The target is a bacterial CN hydrolase domain-containing protein.

Target sequence: MSYRAVSVRNPHYRCQSVKPKSRDMSKNEDLQQFDTIGFRQIKVGAISTKPRKWDKWWNVEQLERDFRRTAQRGVRLAVAPEGFVEGYVVNEVLEDPSLAPQLLDIAEPLTGPSVSRFRELARDLGICLVFGLAERRGTDVYNCAVFVDDTGKIRGAHRKSYFAEGAHKAWYFNRAGDRLRAFDTPLGRAGIVICAERWNPAIVRSLVLDGAQMILIPSFGSRARAQNETVVARARENGVPIVEANVGVNLIVSRGEVAAYHWGCGALTVATIDVPDMPSSRTARAAERSFLATRTAILAQRAKTTISNYGKRCVRPPRP

Starting minibinder sequence: YKELNPEDVADKLFEIEVLYNKGLINKKQVKEKFEEWVKEVAPNYSKEQIEEIYELYKDMMDRI

Structure prediction before any mutation:
């Protein structure tokens, strides 16, 4: 029997990590000490700069400037928006399929020149960096975000697994990732969630079950208040801080509260986050499998709507 | 010119985007619905002012 569109309401899963305890105020000094012992504090930054569509080298140079500015603020980690290197151009290809060869051409493998430059930059600045790009693997293109640590080592790469526009077998782009995996960093275990993935609570939950102590959201999405509310909800229900760098909106959540917020493109937003200890759960792979099974029909249905909106030519865009 | 609250604009564009993503409106109607909303919430604006507001906020619609 299929589990129907019932929201997951399970109070056991939230019950101690972020919920305020009852208000016993008799020992405020002890409460402050206890709260501090459970968390490490890390200064982080989020960047809301809008990339130029198709203008890879201008985008890379602009983001290098933004990362340098962020490092000057004393952060340990800087997060940049989704699709920054190539400018986030899937919708352009869906509308004009003749642009599809250009997308394949601008996409890079993770061994490519853009990632190499950011690896060098992270090492030179001594901070961790997160950035998004169109990742080429053979003739397939993924929406990818990469975590580079403060020594220039890649610690994680997440391929977007859940798309507002859907996924279609005939597309060589918007290839869906098939992993929800946290990864170790010098700052603790991290998970990456890209843009529209914020709306599916199973995605962040799977990463937290895999031991993510923080969630990083590169995004090129809506700037609406409902999006902000969703990010706060993801932080509260999982007991982890979230750093969102959306084009035009920076949002940093710590201990279930907004630590910093900026509406507007081109901003650098910094805050200190409280990073909890978060053990891995043996249920992480089952949660991942459940998401992957459920998302397939959703992505197919969304692709039908996308094809209706753009016309059948977007189904088989030309290749170079 | 007197600007609308940018977060109110973003909320409205999100509503319009949801309709578009559900296939209930086409891309031409996205602009039309946005301009109709501006006229509704700022009814004293001229046609020229409505066009200027569209140009100011159109970069929030470049995902459509």
């Amino acid at each position: 029997m299929s589990y129907r569109a019932v929201s997951v309401r399970n109070p056991h899963y939230r019950c101690q990590s972020v919920k305020p305890k009852s208000r016993d105020m008799s020992k405020n000094e002890d409460l402050q000490q206890f709260d501090t012992i459970g968390f490490r504090q890390i200064k982080v930054g989020a960047i809301s700069t809008k990339p130029r569509k198709w203008d890879k080298w201008w985008n890379v140079e602009q983001l290098e400037r933004d990362f340098r500015r962020t490092a000057q603020r004393g952060v340990r980690l800087a997060v940049a928006p989704e699709g920054f290197v190539e400018g986030y151009v899937v919708n352009e290809v869906l509308e004009d399929p003749s642009l599809a060869p250009q997308l394949l051409d601008i996409a890079e493998p993770l061994t490519g020149p853009s990632v190499s430059r950011f690896r060098e930059l992270a090492r030179d600045l001594g901070i961790c960096l997160v950035f998004g790009l169109a990742e080429r693997r053979g003739t397939d293109v993924y929406n990818c975000a990469v975590f580079v640590d403060d020594t220039g080592k890649i610690r994680g790469a997440h391929r977007k697994s859940y798309f507002a526009e859907g996924a279609h077998k005939a597309w060589y782009f918007n290839r869906a990732g098939d992993r929800l995996r946290a990864f170790d960093t010098p700052l603790g275990r991290a998970g990456i969630v890209i843009c529209a993935e914020r709306w599916n609570p199973a995605i962040v939950r799977s990463l937290v079950l895999d031991g993510a102590q923080m969630i990083l959201i590169p995004s090129f999405g809506s700037r609406a208040r409902a999006q902000n509310e969703t990010v706060v909800a993801r932080a509260r229900e999982n007991g982890v801080p979230i750093v969102e760098a959306n084009v035009g909106v920076n949002l940093i959540v710590s201990r279930g509260e907004v630590a910093a917020y900026h509406w507007g493109c081109g901003a650098l937003t910094v805050a200190t986050i409280d990073v909890p200890d978060m053990p891995s759960s043996r249920t992480a792979r089952a949660a991942e499998r459940s998401f992957l099974a459920t998302r397939t029909a959703i992505l197919a249905q969304r692709a039908k709507t996308t094809i209706s909106n753009y016309g059948k030519r977007c189904v088989r865009p030309p290749r170079p | 010119y007197k600007e609308l609250n940018p977060e109110d604009v973003a909320d409205k564009l999100f509503e319009i985007e949801v309709l578009y993503n559900k296939g209930l409106i086409n891309k031409k109607q996205v602009k039309e619905k946005f301009e109709e909303w501006v006229k509704e919430v700022a009814p004293n604006y001229s046609k020229e002012q409505i066009e200027e507001i569209y140009e100011l906020y159109k970069d929030m619609m470049d995902r459509i």

All structures and binding effects described here are computed, not measured.

Q: Ala10, in the binder's first helix, rests against the target's Arg223. What does A10D do?

A: The calculation disfavors it, and the starting design remains the running best. Asp10 forms a salt bridge with Arg223 and a hydrogen bond with the target's Trp263, while the binder's Met60 loses contact with that tryptophan. The new bonds may not repay the cost of fitting a larger, charged group into a tight spot.

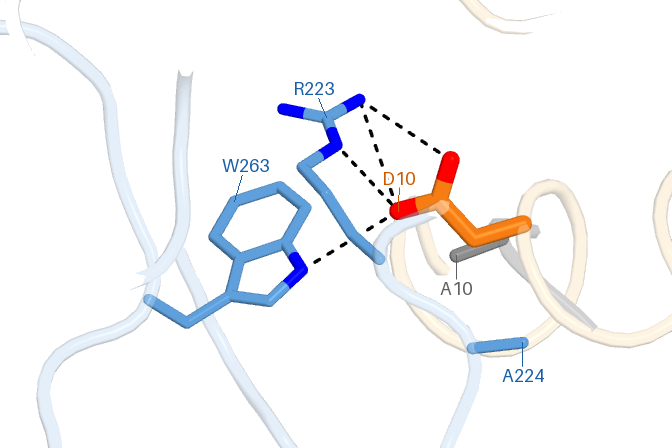
A10D, with the old side chain in gray, the new one in orange, and the target's Arg223, Ala224 and Trp263 in blue. In every panel, a dashed line is a polar contact in that particular model; a bond that most other predictions lack is treated as absent in the text.

Q: The binder's Asn5, in a loop, grazes the target's Arg225, and Lys22 in the first helix grazes the target's Thr305. How does N5D+K22L fare?

A: This mutant is favored by the calculation and becomes the running best. Asp5 makes a salt bridge with Arg225, while Leu22 stays at the fringe of Thr305. Elsewhere, the binder's Asp62 and Arg63 gain hydrogen bonds to the target's Lys53 and Gly221, respectively. The added charge pair is a plausible cause, though neither mutation is tested alone.

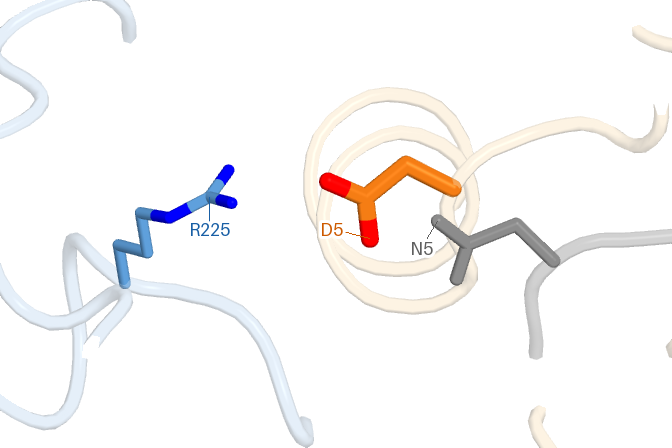
N5D beside the target's Arg225.

Q: Ile25, in a binder loop, only brushes the target's Asn309. Does I25L matter?

A: It is predicted to be harmful and is dropped. Leu25 brushes Asn309 just as lightly, so local contacts do not explain the result. Farther away, the binder's Asp59 and Asp62 lose backbone hydrogen bonds to the target's Lys50 and Lys53.

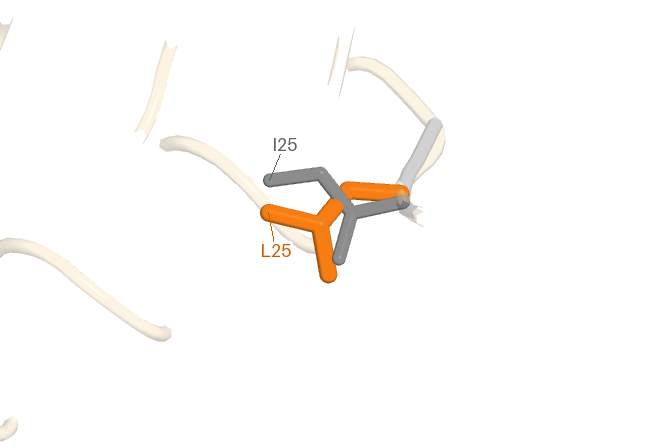
I25L, with no target residue near enough to draw.

Q: In the binder's first helix, Phe14 nestles against the target's Trp199, Ser222, Ala224 and Ala226, while Val18 has no lasting target contact. What follows from F14M+V18A?

A: The calculation strongly disfavors the pair, so both original residues stay. The mutant cannot be placed reliably on the target. A flexible methionine may be a poor substitute for a flat ring on this largely nonpolar patch, although V18A could contribute.

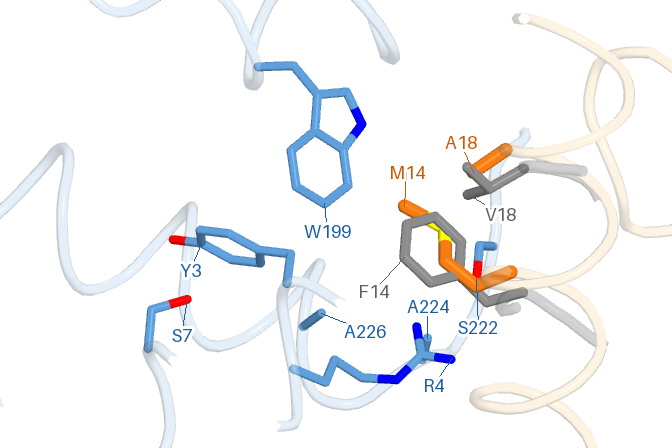
F14M+V18A, with target residues including Trp199, Ser222, Ala224 and Ala226.

Q: The binder's Arg63 lies along the target's Phe220, Gly221 and Ser222, with hydrogen bonds to Asn91 and Gly221. What if it changes together with the noncontacting Val18, in V18I+R63Y?

A: The combination is predicted to be helpful and is the new running best. Tyr63 covers the same loop, keeps the backbone bond to Asn91 and also reaches the target's Tyr88, while Ile18 makes no consistent contact. A ring probably suits the aromatic neighbors Tyr88 and Phe220, but V18I may share the credit.

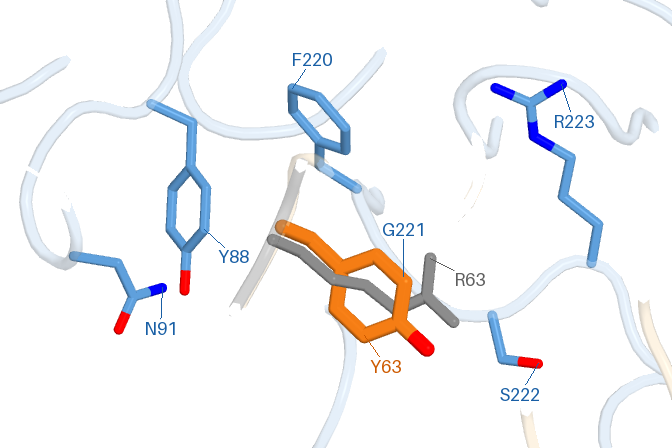
R63Y among the target's Tyr88, Asn91 and Phe220 through Arg223.

Q: The binder's Glu7 forms a salt bridge with the target's Arg225, hydrogen-bonds to Tyr261 and leans on Trp263. The binder's Leu22 skims the target's Thr305. What about E7A+L22I?

A: This mutant is predicted to be very harmful and is set aside. No dependable binding arrangement emerges. Alanine cannot supply the glutamate's charge or hydrogen bond, which seems the likelier cause, though the mutations are not separated.

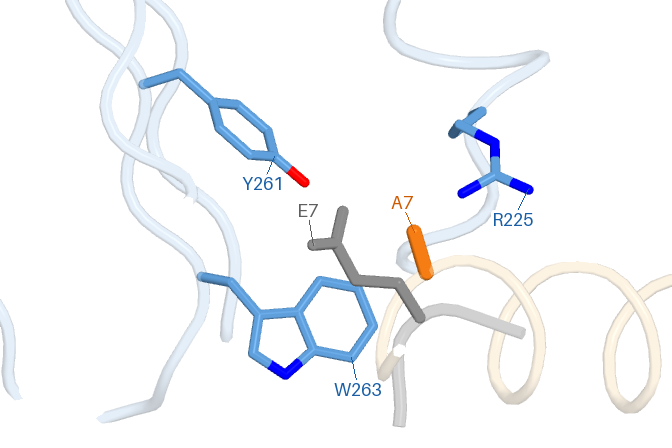
E7A facing the target's Arg225, Tyr261 and Trp263.

Q: The binder's Phe14 still sits against the target's Trp199, Ser222, Ala224 and Ala226. What does F14A do by itself?

A: It is strongly disfavored by the calculation, and Phe14 stays. Removing the ring is enough to leave the binder without a convincing position on the target. This suggests that the phenylalanine is an anchor, covering a surface that a methyl group cannot.

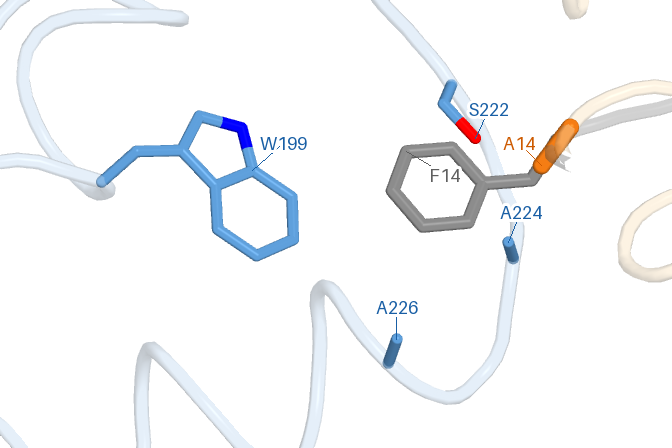
F14A with the target's Trp199, Ser222, Ala224 and Ala226.

Q: The binder's Asp8 forms a salt bridge with the target's Arg225, and Phe14 covers the patch around the target's Trp199. How does D8S+F14I compare with the running best?

A: The prediction is of great harm, and neither mutation is kept. The modelled complex is too uncertain to show new contacts. Branched isoleucine may fail to replace a ring despite being hydrophobic, and serine also gives up the charge that paired with Arg225.

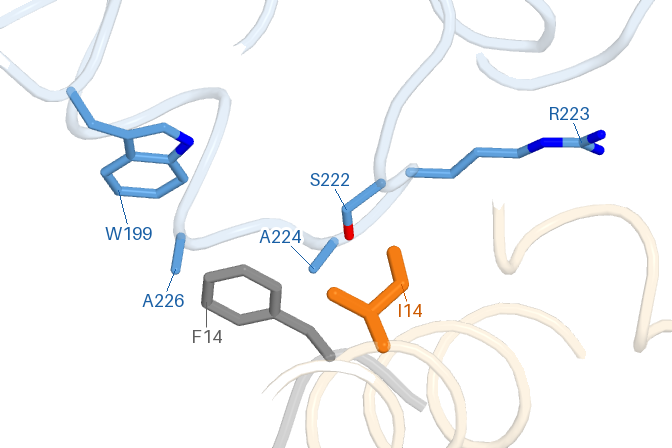
F14I laid onto the earlier design's pose, near the target's Trp199, Ser222, Arg223, Ala224 and Ala226.

Q: Asp62, in the binder's third helix, makes a salt bridge with the target's Lys50, touches Phe220 and bonds through its backbone to Lys53. What is the effect of D62G?

A: The calculation disfavors it heavily, so Asp62 is retained. Gly62 hardly reaches Phe220, the binder shifts, and its Tyr63 loses the target's Tyr88, Asn91 and Phe220. Losing the charge pair and loosening the helix end probably unseat this whole region.

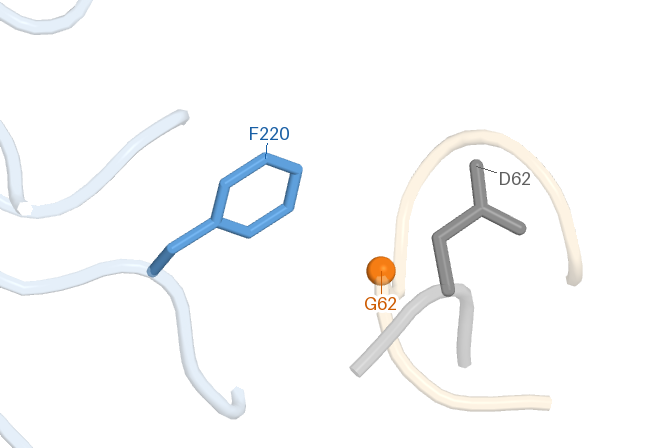
D62G near the target's Phe220, with the old binder laid onto the new pose.

Q: Lys39, in the binder's second helix, has no regular contact with the target. What comes of reversing its charge with K39D?

A: The reversal is predicted to be helpful, and this mutant takes over as the running best. Asp39 also stays clear of the target, so its own contacts offer no explanation. Elsewhere, the binder's Glu7, Ala10 and Lys27 settle against the target's Arg225, Trp263 and Tyr310, respectively, while its Met60 leaves Arg223 and Trp263. A more negative binder may suit a site rich in arginine and lysine.

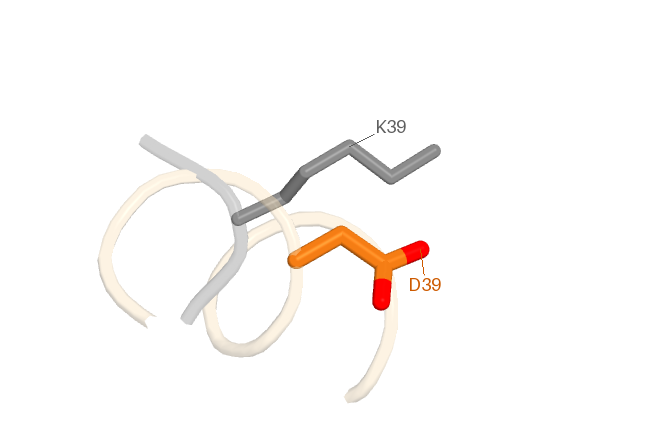
K39D, with no target residue within drawing distance.

Q: The binder's loop residue Asn26 makes glancing contact with the target's Asn309. Where does N26S lead?

A: It is predicted to be harmless but brings no clear gain, so the running best is unchanged. Ser26 has no persistent target contact, suggesting that the asparagine's light touch contributes little.

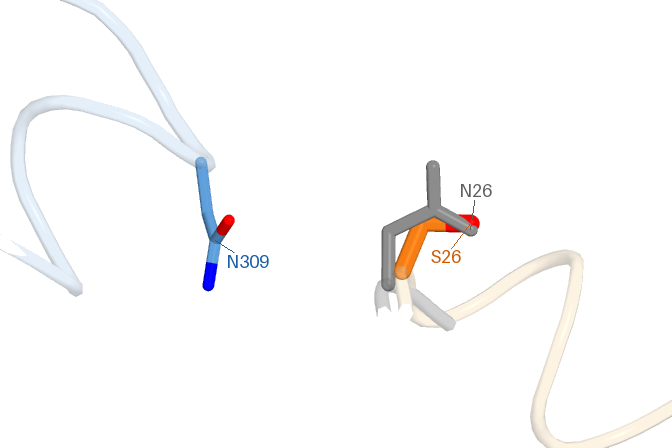
N26S near the target's Asn309.

Q: The binder's Tyr63 lies against the target's Tyr88 and Phe220 through Ser222, with hydrogen bonds to Asn91 and Ser222. The binder's Leu22 just reaches the target's Thr305. What happens with L22T+Y63L?

A: The pair is disfavored by the calculation and is not carried forward. Leu63 keeps Asn91, Phe220 and Gly221 but loses Tyr88 and Ser222, and Thr22 makes no lasting contact. Leucine probably covers less of this surface than a ring does, though L22T may also play a part.

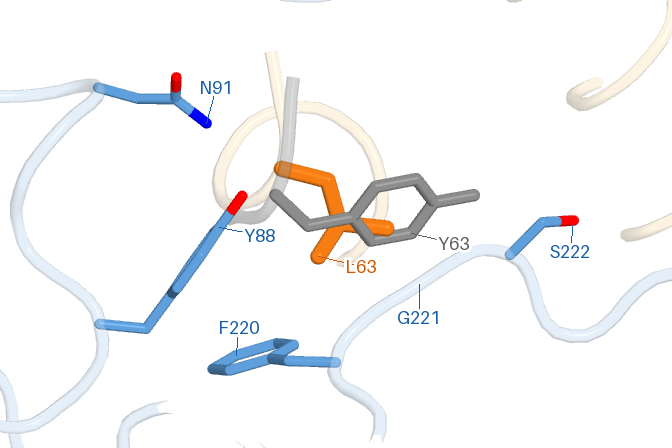
Y63L with the target's Tyr88, Asn91 and Phe220 through Ser222.

Q: The binder's Glu7 engages the target's Arg225, Tyr261 and Trp263, and its terminal Ile64 makes a backbone hydrogen bond to the target's Asn91. How is E7W+I64Y judged?

A: It is predicted to be very harmful and is discarded. The binder moves on the target. Trp7 touches the same neighbors without the salt bridge or hydrogen bond, and Tyr64 bonds to the target's Trp199 instead of Asn91. Lost polar bonds or added bulk at either position could be responsible.

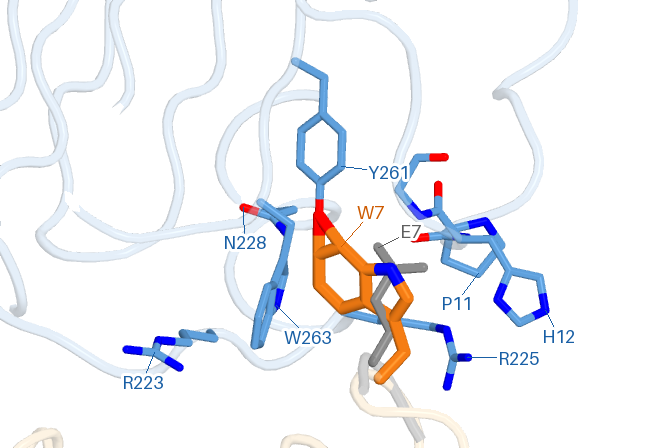
E7W amid target residues including Arg223, Arg225, Tyr261 and Trp263.

Q: The binder's Tyr20 rests on the target's Asn309 and hydrogen-bonds to Tyr310, while its Ile64 bonds to the target's Asn91. What does Y20I+I64K bring?

A: The calculation disfavors this mutant by a wide margin, and the running best stands. The binder is displaced, with Ile20 only skimming the target's Thr305 and Asn309, and Lys64 only skimming Lys53, Asn91 and Phe220. The lost hydrogen bonds may matter, as may a positive charge near Lys53, but the effects cannot be separated.

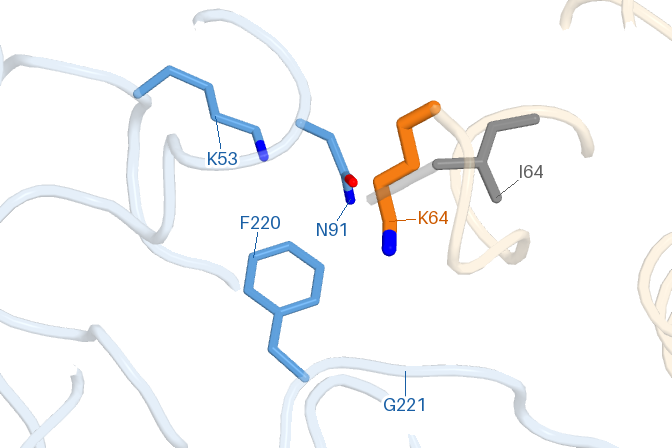
I64K beside the target's Lys53, Asn91, Phe220 and Gly221.

Q: The binder's Tyr63 meets the target's Tyr88 and Phe220 loop, and hydrogen-bonds to the backbone of Ser222. What if Y63F removes its hydroxyl?

A: The change is predicted to be harmless, with no real advantage, so Tyr63 stays. Phe63 keeps the same packing and the backbone bond to the target's Asn91, losing the hydrogen bond to Ser222. The ring appears to matter more than the hydroxyl.

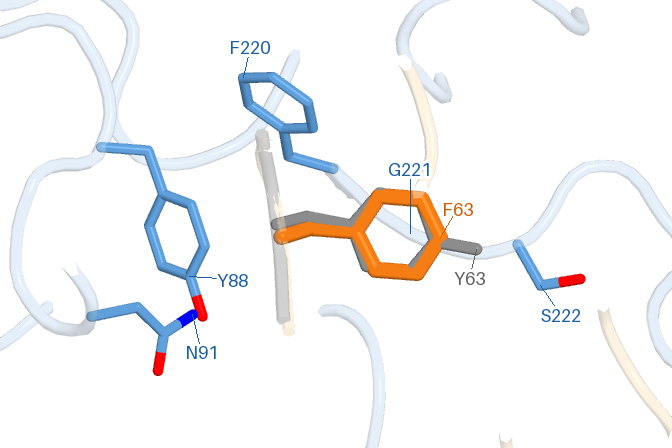
Y63F against the target's Tyr88, Asn91 and Phe220 through Ser222.

Q: The binder's Ala10 now touches the target's Arg223 and Trp263, and its Tyr63 still lies by the target's Tyr88 and Phe220. How does A10V+Y63F turn out?

A: This mutant is disfavored by the calculation and is not adopted. Phe63 packs as the tyrosine does and Val10 adds contact with the target's Ala224, but the binder's Glu7 loses its salt bridge to Arg225 and its Leu56 leaves Trp263. Since Y63F alone is neutral, A10V is the likely cause. As with aspartate, a side chain larger than alanine may crowd this spot.

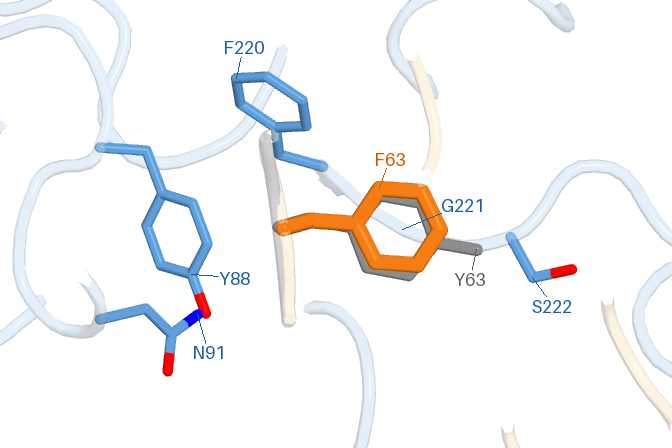
Y63F in the A10V+Y63F mutant, with the target's Tyr88, Asn91 and Phe220 through Ser222.

The best design overall carries N5D+V18I+K22L+K39D+R63Y. The calculation strongly favors it over the start, and its interface is predicted with confidence.

Final sequence: YKELDPEDVADKLFEIEILYNLGLINKKQVKEKFEEWVDEVAPNYSKEQIEEIYELYKDMMDYI

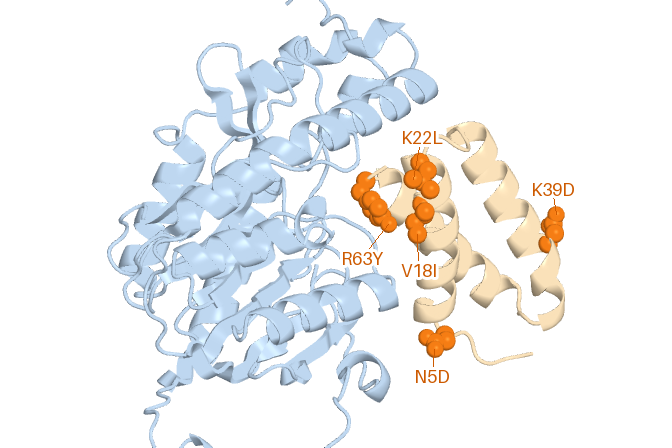
The final complex, with the target in pale blue, the binder in pale orange and the side chains that differ from the start as orange spheres.

Against this target, the predictions favor a binder that combines aromatic anchors with acidic side chains. They prefer phenylalanine at binder position 14, against the target's Trp199 patch, and tyrosine or phenylalanine at 63, against the target's Tyr88 and Phe220. In the favored design, the binder's Asp5, Glu7, Asp8 and Asp11 surround the target's Arg225, its Asp59 pairs with Lys50 and Arg223, and its Asp62 holds Lys50 and Lys53. The binder's Tyr20 and Lys27 add hydrogen bonds to the target's Tyr310, with Lys27 also pairing with the target's Glu95.

The predictions also favor a small alanine at binder position 10, isoleucine over leucine at 25, and aspartate over lysine at 39. They argue against removing the ring at 14, putting glycine at 62 or enlarging residue 10, even when that adds contacts. More tentatively, because these mutations are only seen in pairs, they argue against replacing the binder's Glu7, Tyr20 or Ile64, or giving up the ring at 63.